Substitutions in a minibinder against PilZ

The target was the type 4 fimbrial biogenesis protein PilZ from Gammaproteobacteria.

Target sequence: MSEQNLAIQSGIVRLDIADRAELCAAYMPFITNGGLFVKQQYLTNAYYDMGADVFLLMHLVEQNERMPVAGKVVWVTPRNTGSPRPPGIGVQFAAQDNGATQQRLETLLAGMLENRRTSYTM

Starting binder: SPKEKELLELLKALKKEYKAAGKNSFEDMVDLAKDMKKIGEKVLGPKNAFSINFIVAYVLKYA

Predicted complex (target, then binder):
């Protein structure tokens, strides 16, 4: 197995979140411990099955904040469904950080989730 | 566990090396995470992906 073929084991998903509107659209408040939807464009042609382990490296650009998060796939929107929702995966944040990731994101999004007009999921 | 404690110390040392080399961009953090996961696979075995991911995230965030 080459170093490039270790990408499955690395399972690193990096994404820049440009602003709070993008974060709000991607955030999944209905997931236990919180979750984040990652559009397929950030997955570089990799496919993730339900339950797969994922390592998220989030860059919150406006906050100049970097959030490394362990998670698992709990949602898949496939390509070519006819749905207006973009294809991608929903990643549930690991419980082991005692909700720290969830808490930080919900603080950043205070007041926005109830009135959001755009969501990649629900 | 003794292996998880060993891994934690190895990852702390690697983070310190990156910082000492002035590697502080987001791209550098991605590279560091890749290196940390490789070490985690060697120490814990490749089938412990969740434990590796959590320990790497912990070191990147807090150590």
């Amino acid at each position: 197995m080459s170093e490039q073929n270790l990408a499955i084991q690395s399972g690193i998903v990096r994404l820049d979140i440009a602003d709070r509107a993008e974060l709000c659209a991607a955030y999944m408040p209905f997931i236990t411990n919180g979750g984040l939807f990652v559009k397929q464009q950030y997955l570089t042609n990799a496919y993730y099955d339900m339950g797969a382990d994922v390592f998220l490296l989030m860059h919150l650009v406006e906050q100049n904040e970097r959030m490394p998060v362990a998670g698992k796939v709990v949602w898949v929107t496939p390509r070519n469904t006819g749905s207006p929702r973009p294809p991608g995966i929903g990643v549930q944040f690991a419980a082991q950080d005692n909700g720290a990731t969830q808490q930080r994101l919900e603080t950043l999004l205070a007041g926005m989730l109830e009135n959001r007009r755009t969501s990649y999921t629900m | 566990s003794p292996k998880e404690k060993e891994l934690l110390e190895l990852l702390k040392a690697l983070k310190k090396e990156y910082k000492a080399a002035g590697k502080n961009s987001f791209e550098d953090m991605v590279d560091l995470a890749k290196d940390m996961k490789k070490i985690g696979e060697k120490v814990l075995g490749p089938k412990n992906a969740f434990s590796i991911n959590f320990i790497v995230a912990y070191v990147l965030k807090y150590a």

All structures and binding outcomes here are computational predictions, and none has been measured.

Round 1 combined A49→H, N53→E and V56→N in the binder's third helix, and ranked far worse than the starting sequence. Binder A49 had rested against target D53, while N53 and V56 both touched target F55. The variant could not be placed reliably. Putting a charge and a polar amide beside that aromatic ring may have been costly, but the three effects could not be separated.

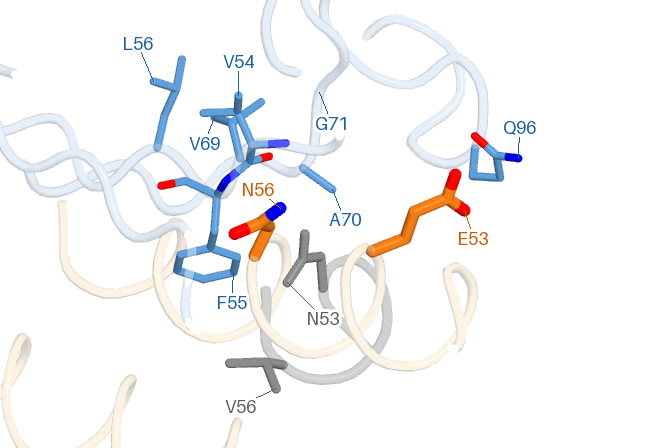
N53→E and V56→N overlaid on the earlier pose near target V54, F55 and A70, with old side chains gray, new ones orange and target residues blue. The close-ups each come from a single predicted structure, whose polar contacts are dashed; the text goes by what most predictions agree on, which may be fewer bonds.

Round 2 tried A33→W in the second helix, and the modelled interface deteriorated sharply. The alanine had only grazed target I12, F55 and L57, and with tryptophan no dependable binding pose emerged. The space between those hydrophobic residues was probably too small for an indole ring.

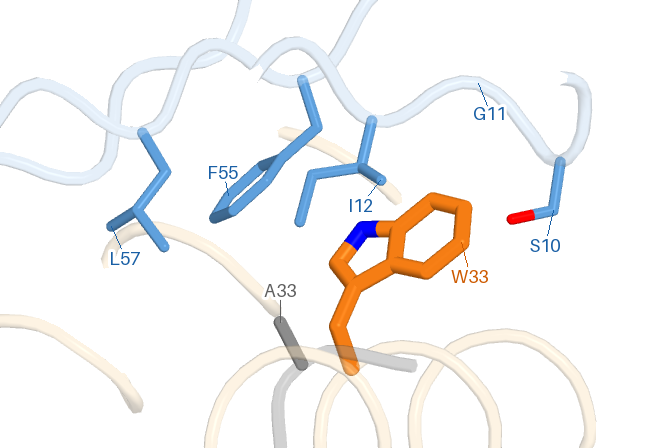
A33→W beside target I12, F55 and L57.

In round 3, K61→I was computed to be strongly unfavorable. The lysine, near the end of the third helix, had lain against target P68. The variant's placement was too uncertain to show new contacts, though a short, branched side chain may be a poor substitute for lysine's reach and charge.

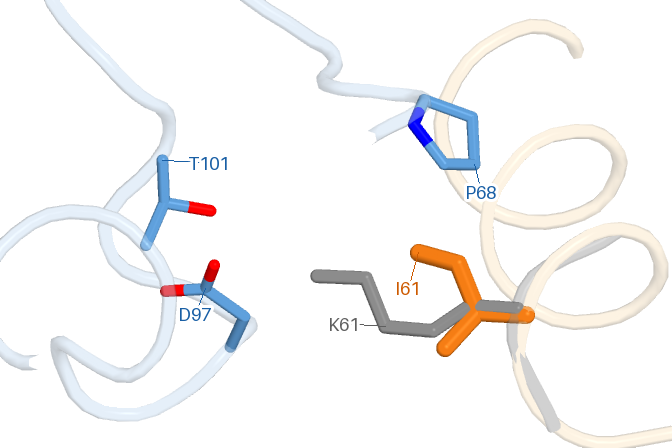
K61→I overlaid on the earlier pose, with target P68, D97 and T101.

E27→W, in round 4, left the ranking essentially unchanged. This second-helix position traded a salt bridge with target R14 for packing against the same arginine. Aromatic rings can sit comfortably against arginine, so one interaction plausibly compensated for the other. The substitution was not kept.

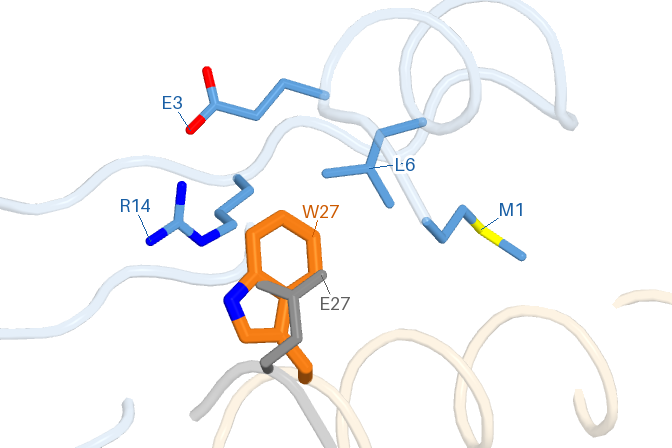
E27→W with target L6 and R14.

Round 5 made L60→T in the third helix and ranked worse. Leucine had touched both target F55 and P68, whereas threonine reached only P68. Binder M29 picked up a contact with target L57, but apparently this did not repay the loss of hydrophobic cover on F55. The starting binder remained the parent sequence.

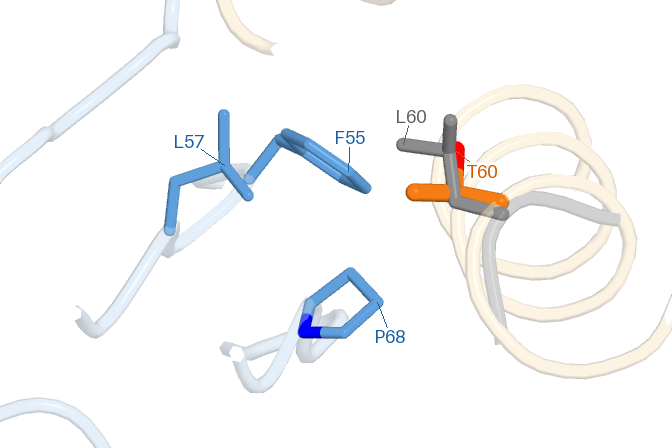
L60→T with target F55, L57 and P68.

With V56→M in round 6, the modelled interface improved. Methionine lay against target F55 as valine had, and the contact changes came elsewhere. Binder N53 gained a hydrogen bond to the backbone of target V54 and a contact with target A70, and binder K61 formed a salt bridge with target D97, while binder A57 lost target P68 and V69. The longer, flexible side chain may have let the third helix settle differently. This variant became the parent sequence.

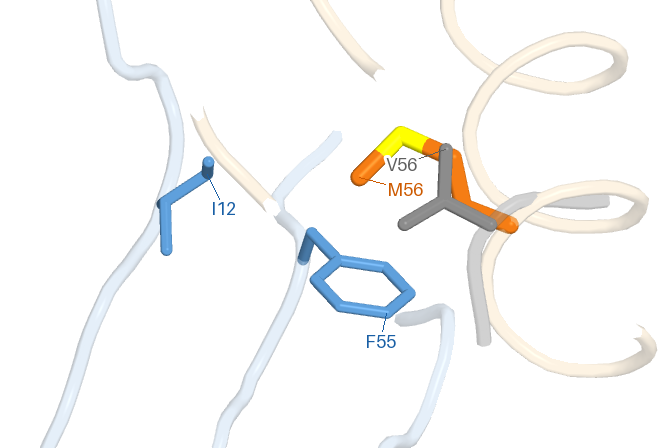
V56→M beside target I12 and F55.

Round 7 introduced F50→L, also in the third helix, and ranked better. Phenylalanine had contacted target A94 and Q96, but leucine merely brushed target D53, and binder N53 lost its contact with target A70. These contacts did not explain the gain. L50 joined M56 in the parent sequence.

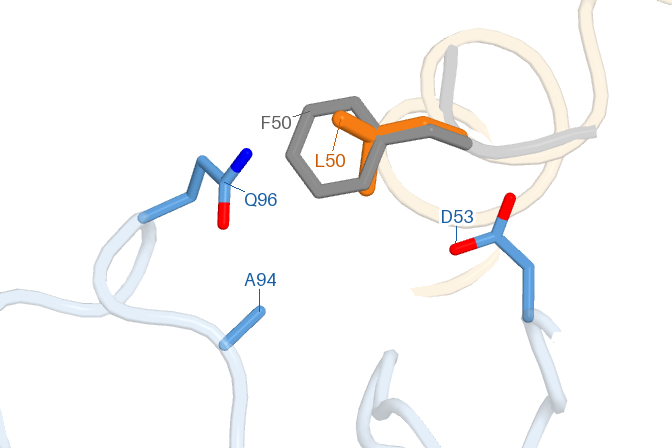
F50→L with target D53, A94 and Q96.

Round 8, V30→M, was far inferior by the score. From the second helix, valine had touched target R14 and L57. Methionine kept both and added target I12, while binder M29, N53 and A57 gained contacts with target L57, A70 and P68, respectively. More contact thus did not mean a better design. The longer side chain may have strained a snug fit, although the contacts alone did not show this.

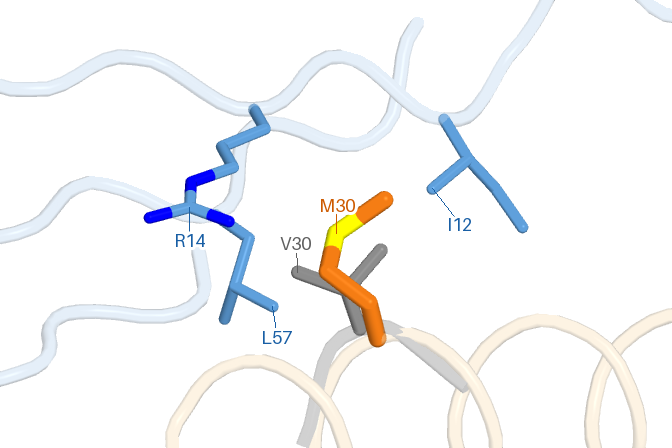
V30→M among target I12, R14 and L57.

The substitution in round 9, M56→I, was expected to reduce affinity. Isoleucine still met target F55, but the hydrogen bond from binder N53 to the backbone of target V54 disappeared. That bond had also been absent with valine at binder position 56. Both residues branch at the beta carbon, which suggests that methionine's shape mattered beyond its hydrophobicity.

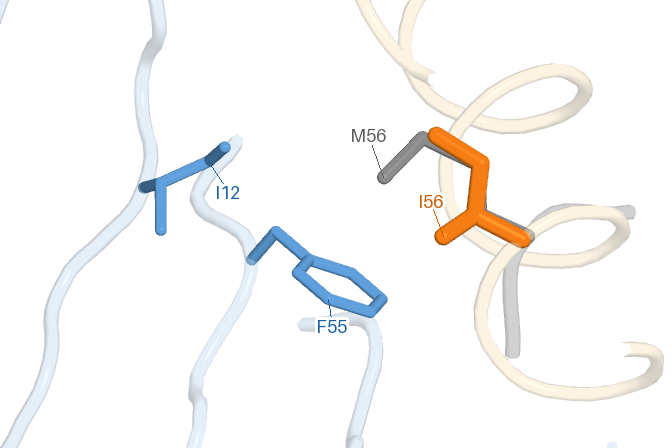
M56→I beside target I12 and F55.

Round 10 tested L60→W, which ranked far below the parent sequence. Tryptophan retained target F55 and P68 and reached target L57, and binder A33 closed in on target I12 and F55. However, binder M29 lost target R66 and P68, and binder F26 lost target M58. The large ring seems to have disturbed the neighboring second helix. Together with the threonine result, this pointed to a preference for something leucine-sized.

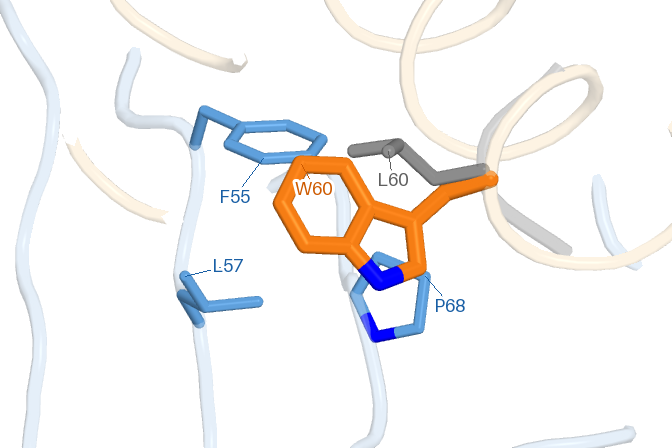
L60→W with target F55, L57 and P68.

Round 11 brought together F26→Y, A49→L and A57→L, a set computed to be unfavorable. Tyrosine kept most of phenylalanine's packing and hydrogen bonded to the backbone of target L15 and L57, but lost target M58. Binder L49 only skimmed target S10 and D53, where alanine had sat against D53, and binder L57 added target P68 to that position's contact with target F55. Elsewhere, binder K37 gained target I12 and binder N53 lost its hydrogen bond to target V54. No single substitution could be blamed.

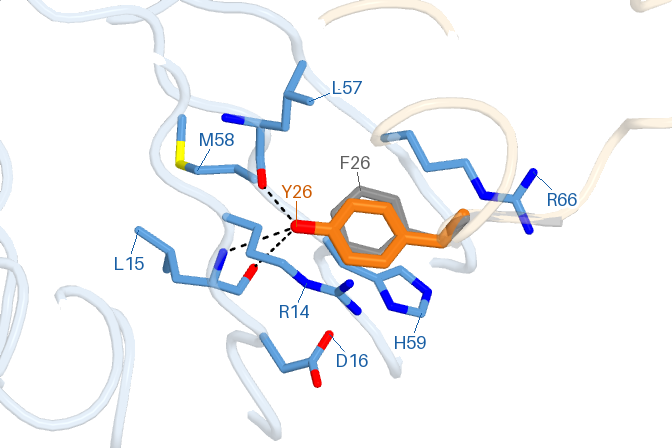
F26→Y with target R14, L15, L57, M58, H59 and R66.

In round 12, F26→G made the modelled interface much worse. The ring, early in the second helix, had nestled among target R14, L57, M58, H59 and R66, whereas glycine scarcely reached the two arginines. Binder M29 also lost target P68, and binder V30 lost target L57. New contacts from binder A33 and N53 evidently could not compensate, suggesting that the ring anchored this end of the helix.

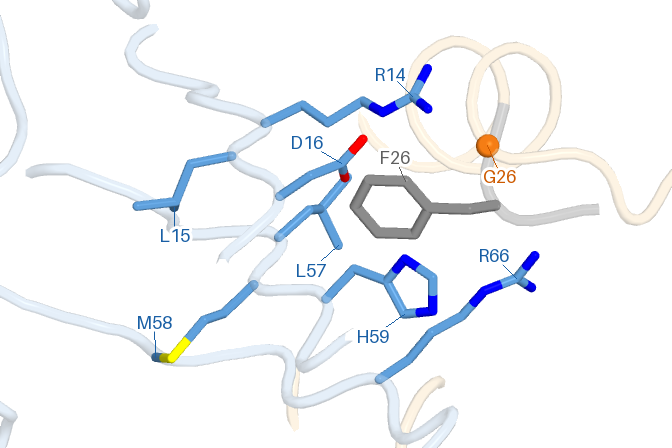
F26→G among target R14, L57, M58, H59 and R66.

Round 13 changed a loop residue, S25→Q, and ranked far worse. Serine had made only glancing contact with target R66, yet the glutamine variant had no trustworthy pose. So light a contact hardly explained the drop. Serine often caps the start of a helix, and it may have done that here just ahead of binder F26.

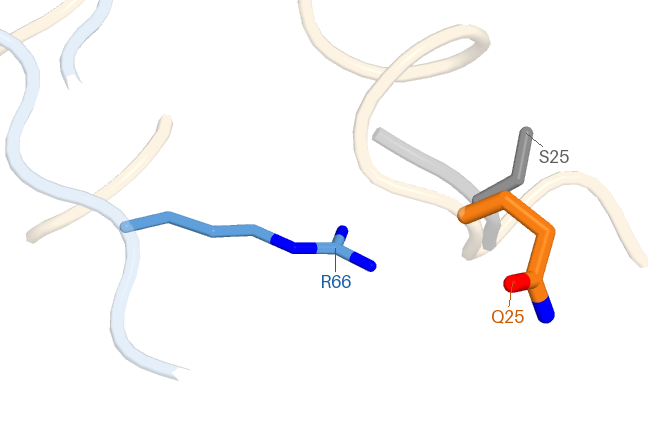
S25→Q overlaid on the earlier pose beside target R66.

Round 14 combined E27→D, L50→F and F54→V, and was superior by the score. Aspartate preserved the salt bridge with target R14, and valine preserved the contact with target Q96. The restored binder F50 touched target D53, K72, A94 and Q96, and binder N53 regained target A70. Since leucine had earlier outranked phenylalanine at position 50, a smaller neighbor one turn away may have helped the ring fit, but no variant isolated that effect. All three substitutions entered the parent sequence.

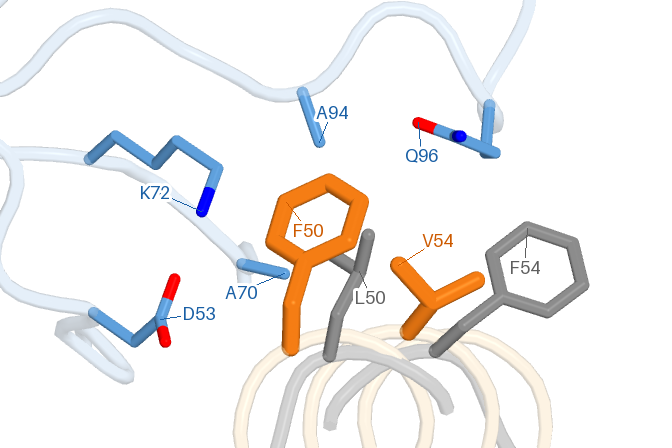
L50→F and F54→V with target D53, A70, K72, A94 and Q96.

M56→K, in round 15, was expected to reduce affinity greatly. Methionine had rested on target F55, and the lysine variant could not be positioned with confidence. Lysine is also long and flexible, so its charge next to a hydrophobic patch was the likely problem.

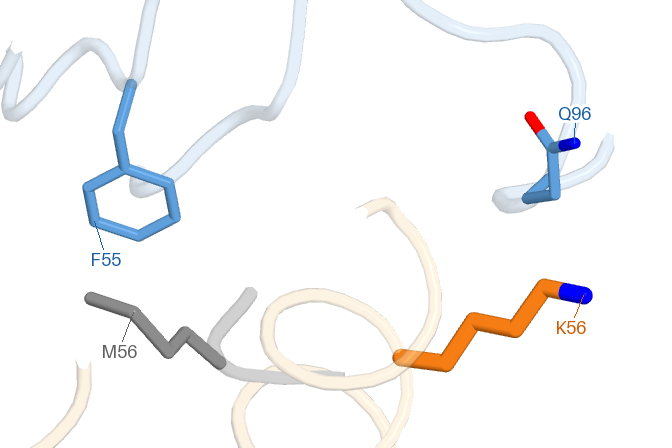
M56→K overlaid on the earlier pose, with target F55 and Q96.

Round 16 reversed a charge in the second helix with K34→E, and ranked about level with the parent sequence. Both side chains leaned on target I12, presumably through their methylene groups, leaving the charge at the tip with little influence. The parent sequence kept K34.

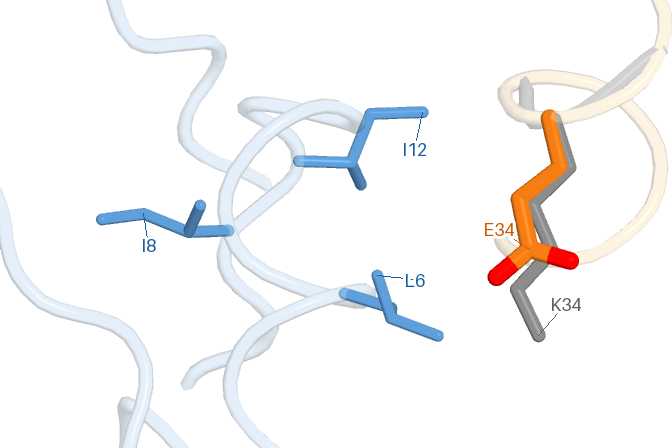
K34→E with target L6, I8 and I12.

Round 17 applied D27→M, V54→K and M56→Y, and was computed to be highly unfavorable. The original residues had supplied the salt bridge to target R14 and contacts with target Q96 and F55, respectively. No reliable pose showed what replaced them. Losing the acid, adding a positive charge or crowding target F55 could each have contributed.

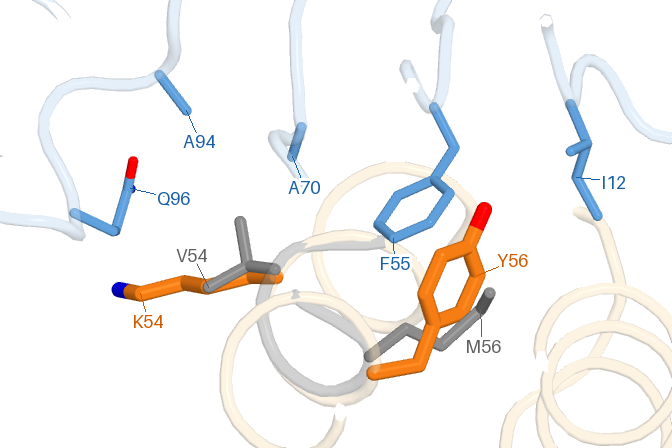
M56→Y and V54→K overlaid on the earlier pose near target I12, F55 and Q96.

In round 18, F26→I, N53→S and V54→M together ranked far worse. Isoleucine held target R14, H59 and R66 but lost D16, L57 and M58. Serine kept target A70 but lost F55, and methionine touched target A94 as well as Q96. Binder F50 exchanged target Q96 for G71, binder A33 gained target I12, and binder K37 hydrogen bonded to the backbone of target S10. Reduced packing on target L57 and F55 was a plausible cause, though the substitutions were not tested separately.

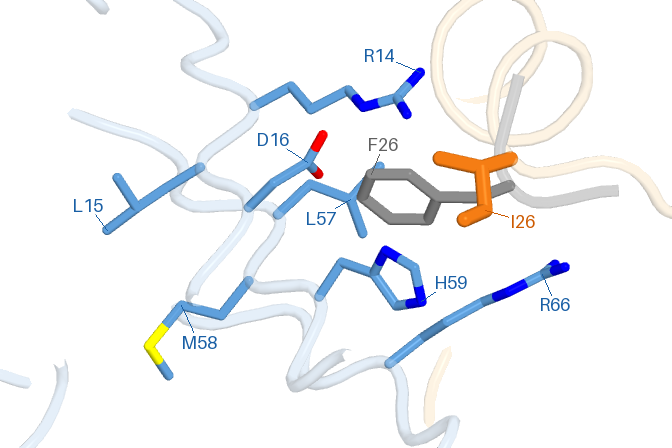
F26→I with target R14, D16, L57, M58, H59 and R66.

The best design overall came from round 14. It differed from the start by E27→D, F54→V and V56→M, ranked far better, and had a confidently predicted interface.

Final binder: SPKEKELLELLKALKKEYKAAGKNSFDDMVDLAKDMKKIGEKVLGPKNAFSINVIMAYVLKYA

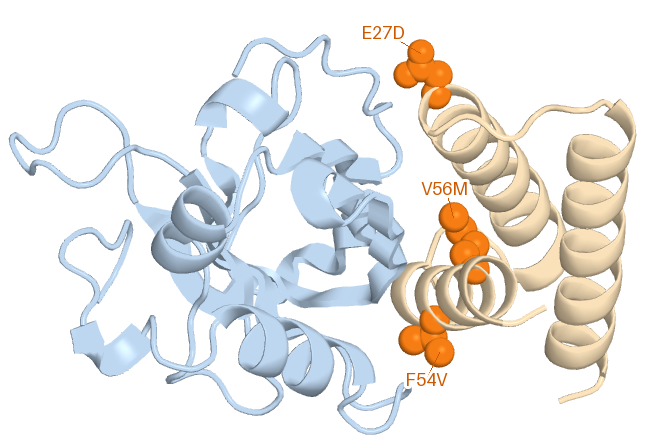
The whole final complex, with the target pale blue, the binder pale orange and the side chains that differ from the start as orange spheres.

The predictions favored a binder that covered the target's strand residues F55, L57 and P68 with well-fitted, mostly hydrophobic side chains from two helices. In the binder's second helix, that meant phenylalanine at 26, sitting among target R14, L57, H59 and R66, a compact valine at 30 and a small alanine at 33, with serine at 25 leading in. In the third helix, it meant methionine at 56 against target F55, leucine at 60 spanning target F55 and P68, and lysine at 61. The best design also placed binder N53 against target F55 and A70, and binder F50 and V54 near target Q96, although support for these came only from combined substitutions.

There was more freedom at binder position 27, where an acid paired with target R14 but tryptophan did about as well, and at 34, which accepted either charge. The predictions disfavored extra bulk at binder positions 30, 33 and 60, a small polar residue at 60, removal of the ring at 26, and beta branching or a positive charge at 56. Added contacts alone were a poor guide to what they favored.